# Pairing a minibinder with the strands of a DUF3795 protein

A β-strand surface poses two chemical problems at once. Its exposed backbone needs precisely aligned hydrogen-bond partners, while its side chains mix greasy patches with charged groups that are costly to bury. That is the situation on our target, a DUF3795 domain-containing protein from Clostridia, and the binder has 66 residues with which to meet it.

Target sequence: MENYCGANCENCGIKENCKGCTATCGSPFGGRCVAAEYIKVGGRKGYEDFKAKLLEEINKLLKAEGLGKAEELCELAGSFINLEYTMPSGEKVKLLNDKNIYLGTQIEFADMGVCYGVAADASFILISSYSVDGSEPEIVLYKRR

Starting binder: GPPPWYPVAVIPSAEVTRRLMNGEGASENLSEVEDAVVVLSDDPDVTLEEMRALARELRAELRRRR

This is the structural model for those sequences.
């Protein structure tokens, strides 16, 4: 029995909803999983190399904004973080896909009195931030050129 | 080298931010989120600061129209 995702299942925050990579051909929630995609192509080493590079790039963005430094990226289910947003036009959108698995962080305290969090994959980085008193909330979405 | 990351959206909403970062229910409706402004760009030459400035102006305009 193989597992493409590469996460330690005992430490995985989504393990109770996961149907397993082997049984689902790398789509344990029916969508795209960043871990499965990279592990299928380059194995565990390829995925760890990708995570390290992505973390470095995220930290450049965080430093440019004065938000601090993330120590690691964790696998996050879109269904837990992808809320519906109502645009000023009244149009309803979701920023992410509920069925995907992303890399990211939980809420972190920055040195500058700001809280932040990250969700990302190979094609986008989402950084969410606000001051510790709840002011100045902001989500910034980045794409790879 | 790989291409750089560039900003494509700025969304200044505390409620959306809080829900995304706390992992609260994915299927909850946020239709009551107030003062929601979304600035979008597909131009890599537009800076984050330019997008933020536009977001601030749009929020100020919405508040004046209330």

Every structure and binding outcome here comes from a predictive model, not an experiment.

At the start, the binder's first strand pairs with the target between Ile139 and Arg145, and its two helices cover neighboring side chains. All mutations are in the binder. Each design is made from, and compared with, the best one so far, which we call the working design.

## 1. P4K and M21L

Q: What do P4K, in the opening loop, and M21L, in the first helix, do?

A: The design underperforms in silico and is set aside. Lys4 keeps proline's backbone hydrogen bond to target Arg145. Leu21 gives up methionine's contacts with target Ile107 and Gly117, lying instead against Tyr116 and Ser128 through Tyr130. A branched side chain may fit here less well than a flexible one, though either mutation could be responsible.

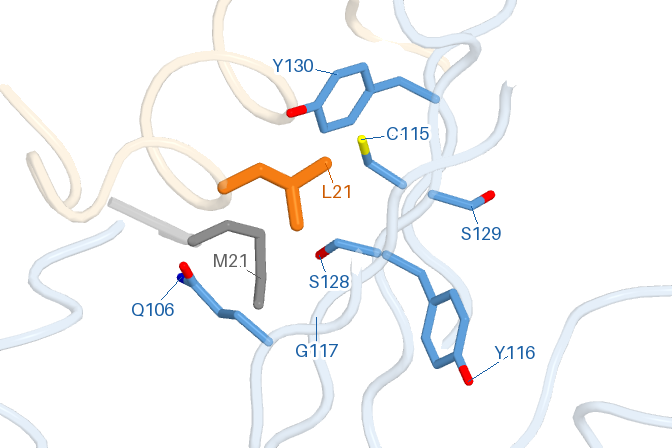
M21L near target Gln106, Tyr116, Ser128 and Tyr130, with the old side chain gray, the new one orange and the target blue. Throughout, dashed lines are the polar contacts of just the one model drawn; the discussion ignores those that don't recur across predictions.

## 2. P12D and E24G

Q: How does the binder fare with P12D, ending the first strand, and E24G, in a loop?

A: It is more likely to bind, by the model, and becomes the working design. Both positions only graze the target before and after, 12 near target Pro137 and 24 near target Phe80, so their own contacts explain little. Elsewhere, binder Ile11 trades target Tyr85 for Ile139, and binder Leu20 reaches target Leu126. The benefit may be indirect.

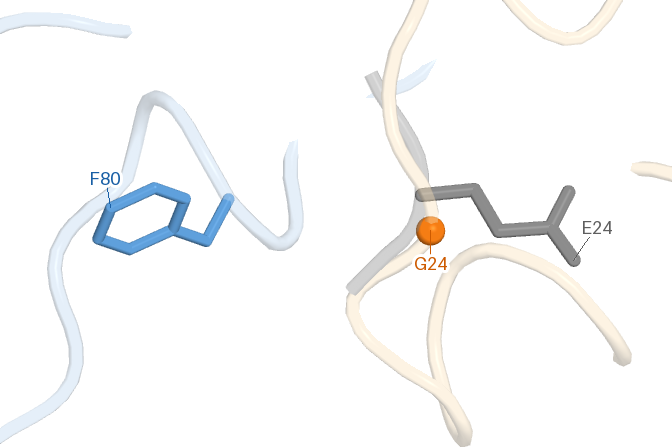
E24G beside target Phe80.

## 3. L20Y, V38L and L48R

Q: What follows from L20Y in the first helix, V38L in the third strand and L48R in the second helix?

A: The calculation strongly disfavors them, and the pose shifts. Leu20 sits on target Ile81, Leu126 and Ile139, whereas Tyr20 leaves that cluster for Ile107. Leu38 picks up target Met87, and Arg48 adds a salt bridge to target Glu65 while still touching Val140. These gains apparently cannot offset the disturbed hydrophobic packing.

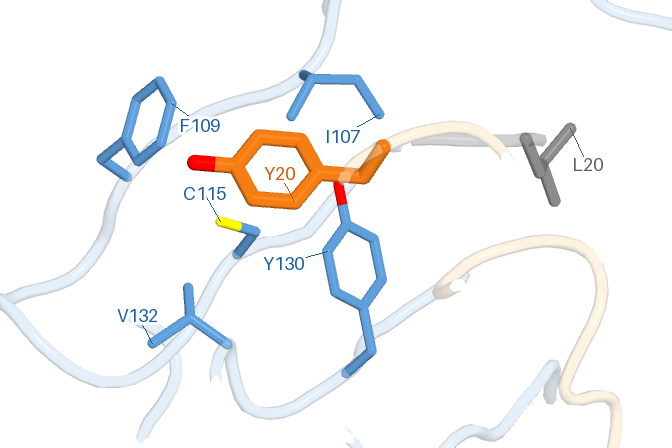
L20Y with target Ile107, Phe109, Cys115 and Tyr130, the old binder overlaid on the new pose.

## 4. D12E and L48Q

Q: And if D12E lengthens the first strand's acid while L48Q makes a helix position polar?

A: The design is much less likely to bind, by the model. Glu12 brings its negative charge close to target Glu138. Gln48 hydrogen-bonds to target Glu65 but loses leucine's hold on Val140. Charge repulsion and lost nonpolar contact are both plausible costs, and this design cannot separate them.

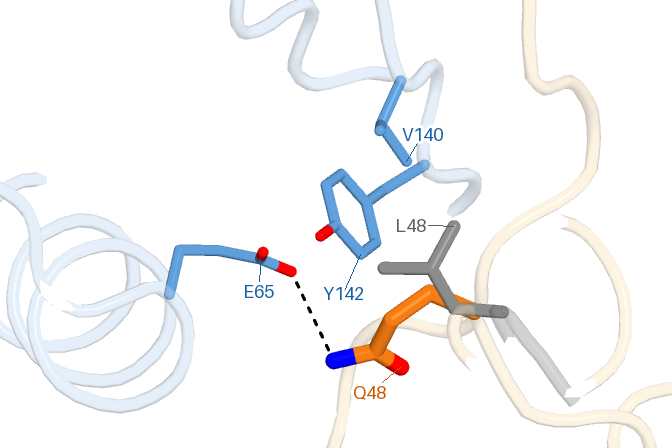
L48Q with target Glu65, Val140 and Tyr142.

## 5. I11L, V16P and L48A

Q: What comes of I11L in the first strand, with V16P and L48A in the helices?

A: They underperform badly in silico, with a shifted pose. Leu11 keeps the backbone bond to target Ile139 but loses isoleucine's packing against Leu95 and Ile139. Pro16 also lets go of Ile139, and Ala48 scarcely reaches target Val140. Each mutation thins the hydrophobic contact, and proline may also strain the helix.

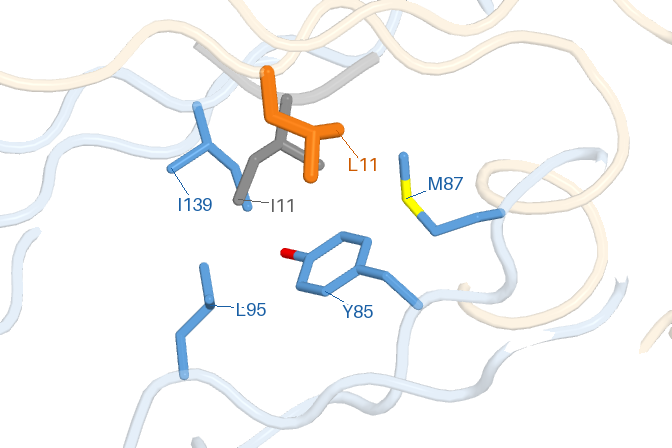
I11L with target Tyr85, Met87, Leu95 and Ile139.

## 6. A9L and I11F

Q: How do two larger side chains on the first strand, A9L and I11F, perform?

A: The calculation disfavors the pair. Both backbone pairings survive, yet Leu9 loses alanine's packing on target Leu141. Phe11 stays on target Ile139 and swaps Leu95 for Tyr85, while binder Leu20 and Met21 lose target Leu126 and Ser128, respectively. The added bulk may nudge the helix out of place.

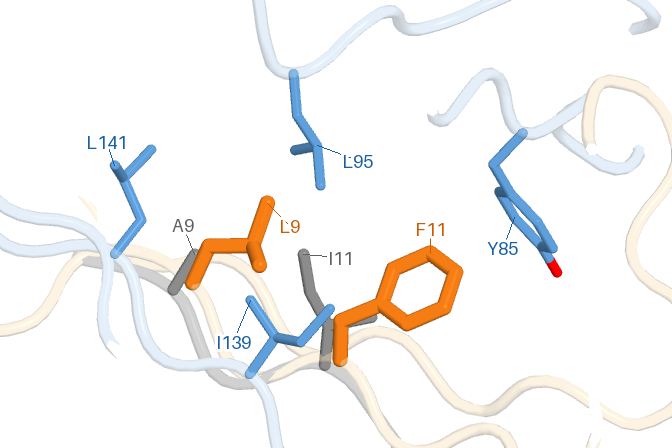
I11F and A9L with target Tyr85, Leu95, Ile139 and Leu141.

## 7. A9G, M21I and R52Q

Q: What happens with A9G in the first strand, and M21I and R52Q in the helices?

A: The design is far less likely to bind, by the model, which cannot place it reliably. In the working design, Ala9 pairs with target Leu141, Met21 spreads from target Ile107 to Tyr130, and Arg52 forms salt bridges with target Glu65 and Glu138. Glycine loosens strands and glutamine carries no charge, but without a trustworthy pose the cause stays open.

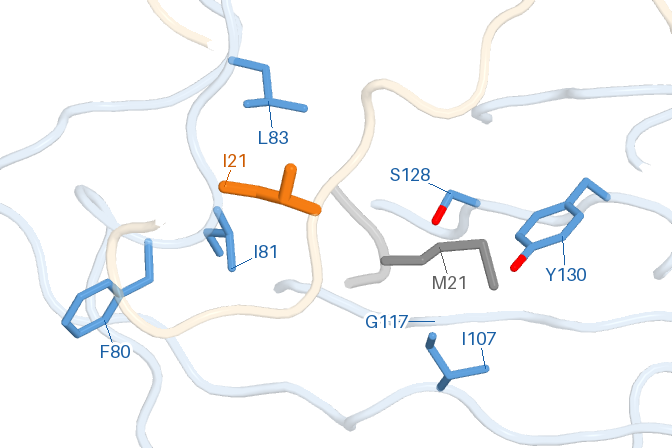
M21I overlaid on the earlier design's pose, with target Ile81, Ile107, Ser128 and Tyr130.

## 8. T17F and G24P

Q: What is the effect of T17F in the first helix and G24P in the following loop?

A: The calculation rates them about level with the working design, which stays. Phe17 touches target Ser128 in place of threonine's Tyr130 and Pro137, and Pro24 loses glycine's faint contact with target Phe80 and Leu83. The mutations may each be neutral, or they may cancel.

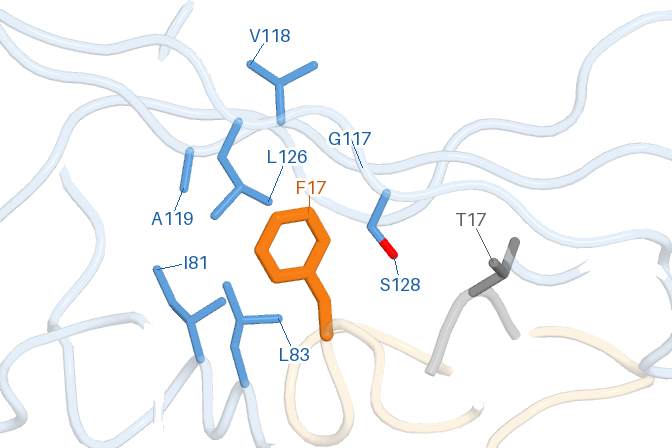
T17F with target Ile81, Leu83, Leu126 and Ser128, the old binder overlaid on the new pose.

## 9. W5F and R19Y

Q: Where do W5F, in the first strand, and R19Y, in the first helix, leave us?

A: In silico performance is essentially unchanged, and neither is kept. Phe5 loses tryptophan's hydrogen bond to target Glu57 but still nestles among Phe124, Ile125, Tyr142 and Arg144. Tyr19 rests on target Leu83, as arginine does. This suggests that aromatic packing matters more at position 5 than that particular hydrogen bond.

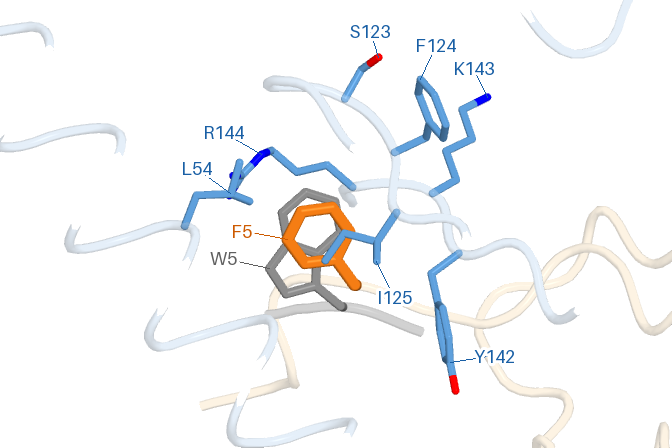
W5F with target Leu54, Phe124, Ile125, Tyr142 and Arg144.

## 10. T17F and E28I

Q: What does T17F do alongside E28I, in the second strand?

A: This pair outperforms in silico and becomes the working design. Phe17 now covers target Ser128 through Tyr130, Pro137 and Ile139. Where Glu28 has no lasting contact, Ile28 lies on target Leu83 and makes backbone hydrogen bonds with Asn82 and Glu84. Binder Asn29 gains bonds to target Glu84 and Thr86.

Isoleucine favors strands, so it plausibly helps this segment pair with the target. Design 8 hints that T17F alone is not enough, but it also carries G24P, so the credit remains shared.

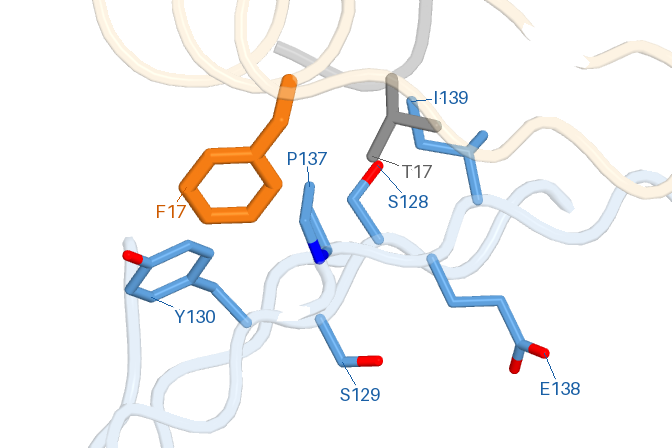
T17F with target Ser128, Tyr130, Pro137 and Ile139.

## 11. D12E and S27A

Q: How does D12E behave when combined with S27A, in the second strand?

A: The design is about as likely to bind as before, by the model, and is not adopted. Glu12 again approaches the like charge of target Glu138. Ala27 replaces serine's hydrogen bond to target Asn82 with simple packing. Since D12E is tolerated here, L48Q looks the likelier culprit in design 4.

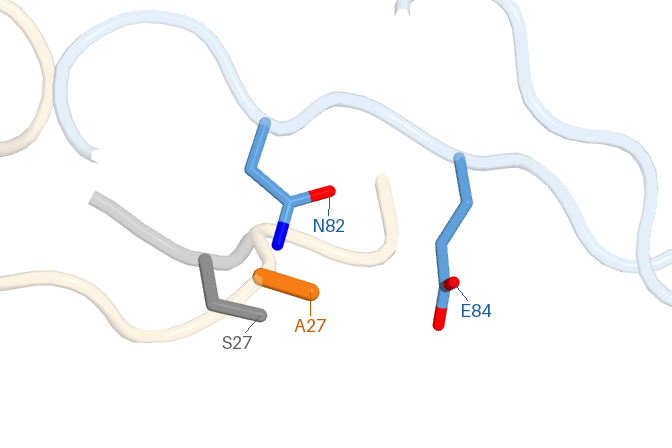
S27A with target Asn82 and Glu84.

## 12. A26L and N29V

Q: What about making the second strand greasier with A26L and N29V?

A: The calculation disfavors this design, and the pose moves. Ala26's backbone bonds to target Phe80 and Asn82 disappear, as do Asn29's bonds to target Glu84 and Thr86. Neither replacement finds a steady partner. Valine cannot reproduce asparagine's side-chain hydrogen bonds, which may help explain why the strand disengages.

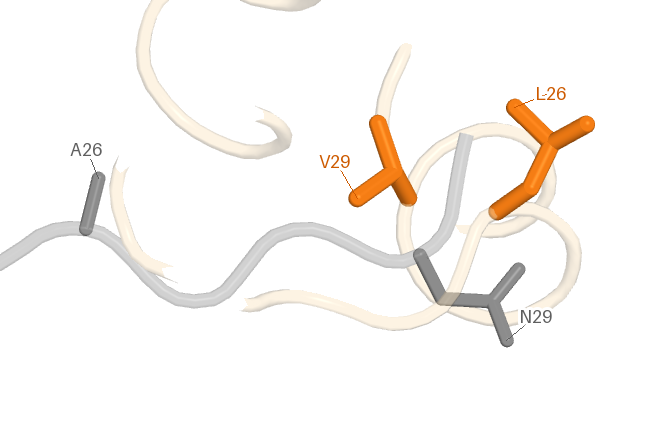
N29V and A26L, the old binder overlaid on the new pose, with no target residue close enough to draw.

## 13. V8L, F17M and A26V

Q: How do V8L and A26V in the strands, plus F17M in the first helix, compare?

A: They are favored by the calculation, and all three enter the working design. Leu8 stays paired with target Leu141 but drops valine's contact with Lys143. Met17 covers much the same surface as phenylalanine, exchanging target Ser129 for Glu138. Val26 keeps the backbone bonds to target Phe80 and Asn82 and adds packing on Ile81. Valine's strand preference makes an attractive explanation, though no design isolates it.

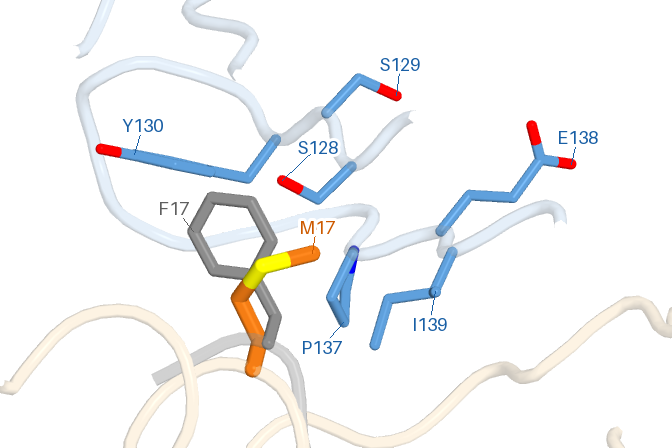
F17M with target Ser128, Tyr130, Pro137, Glu138 and Ile139.

## 14. P4W, G24K and L48W

Q: What results from P4W and G24K in loops, with L48W in the second helix?

A: The design underperforms by a wide margin in silico, and its pose shifts. Trp4 loses proline's backbone bond to target Arg145, and binder Pro2 and Pro3 come away too. Lys24, like glycine, only brushes the target. Trp48 still touches target Val140 and adds Glu65, so mere contact with Val140 seems insufficient.

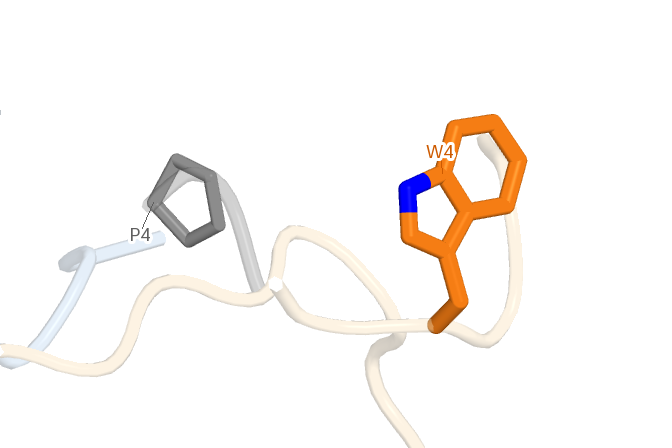
P4W, the old binder overlaid on the new pose, with no target residue close enough to draw.

## 15. L8A and V16F

Q: What if L8A shrinks a first-strand residue while V16F enlarges one in the first helix?

A: The binder is much less likely to bind, by the model. Ala8 keeps its backbone pairing, but its side chain touches target Lys143 instead of Leu141. Phe16 adds target Leu83 to valine's contact with Ile139, while binder Ile11, Met17 and Leu20 lose target Ile139, Ser128 and Ile81, respectively. The ring may crowd its neighbors.

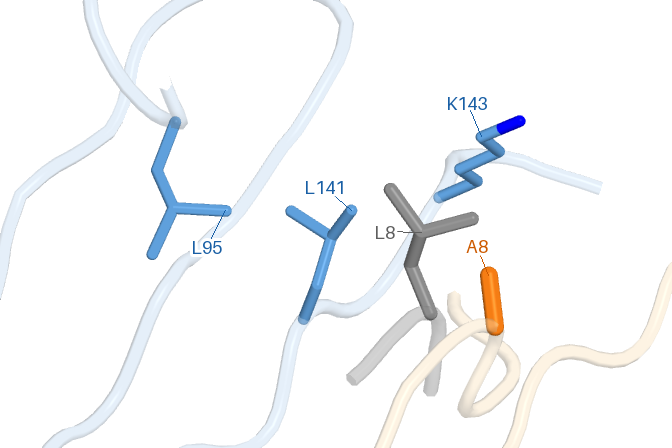
L8A with target Leu95, Leu141 and Lys143.

## 16. W5Y, G25I and R52N

Q: What do W5Y and G25I in the strands do together with R52N in the second helix?

A: The calculation heavily disfavors them. Tyr5 keeps most of tryptophan's packing and hydrogen-bonds to target Arg144 instead of Glu57. Ile25 settles on target Phe80, which glycine only skims. Asn52 loses the salt bridges to target Glu65 and Glu138. Since phenylalanine is tolerated at position 5, the missing charge is a reasonable suspect, though unproven.

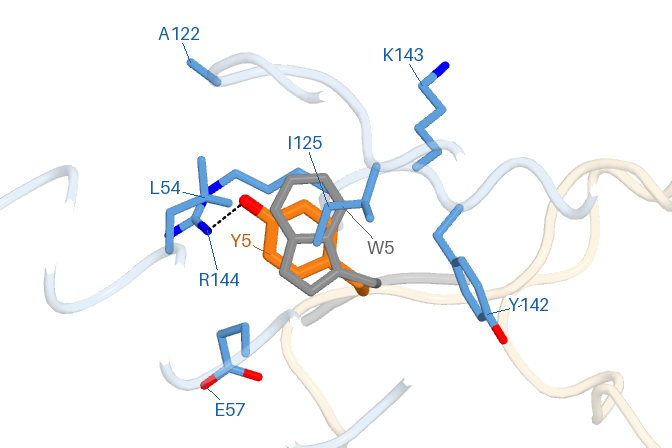
W5Y with target Leu54, Glu57, Ile125, Tyr142 and Arg144.

## 17. L8Q, I11Y and L30N

Q: How does the binder respond to L8Q and I11Y in the first strand and L30N in a loop?

A: It underperforms severely in silico, and no dependable pose emerges. The original Leu8, Ile11 and Leu30 make backbone bonds with target Leu141, Ile139 and Glu84, respectively. Each replacement adds a polar group, which may unsettle the interface or the binder's fold, but there are no new contacts to interpret.

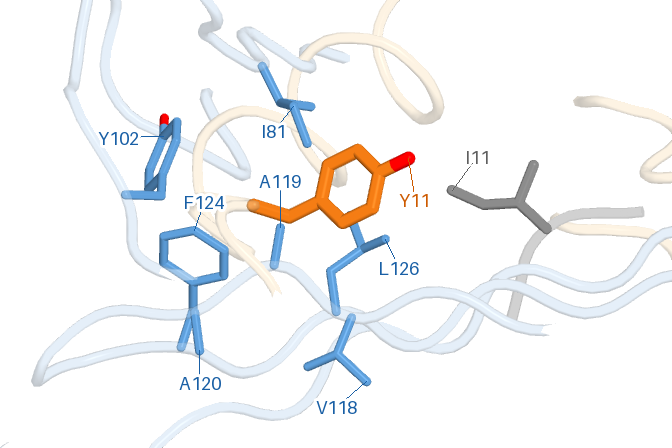
I11Y overlaid on the earlier design's pose, with target Ile81, Tyr102, Phe124 and Leu126.

## What this target wants

Design 13 is the best overall. It carries V8L, P12D, T17M, E24G, A26V and E28I, has a confidently predicted interface, and is far more likely to bind than the starting design, by the model.

Final binder: GPPPWYPLAVIDSAEVMRRLMNGGGVSINLSEVEDAVVVLSDDPDVTLEEMRALARELRAELRRRR

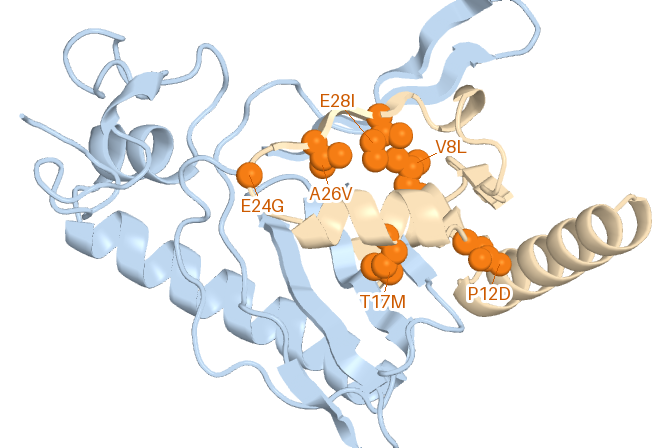
The final complex, with the target pale blue, the binder pale orange and side chains that differ from the start as orange spheres.

The predictions favor a binder that pairs with two stretches of target backbone, Ile139 to Arg145 and Phe80 to Glu84. On the binder's first strand, that goes with tryptophan or phenylalanine at 5, leucine or valine at 8, alanine at 9 and isoleucine at 11. On the second, the best design has β-branched Val26 and Ile28, with Asn29 supplying polar bonds.

In the binder's helices, the predictions favor Val16, Met17, Leu20 and Met21 over the surface around target Ile81, Tyr130 and Ile139. Leu48 covers target Val140, and positively charged Arg52 meets target Glu65 and Glu138.

Every design that replaces binder Pro4, Ala9, Ile11, Val16, Leu20, Met21, Leu48 or Arg52 is disfavored, although always alongside other mutations. The calculations therefore argue against crowding or thinning the hydrophobic contacts, trading them for polar bonds, or removing the charge that faces the target's glutamates.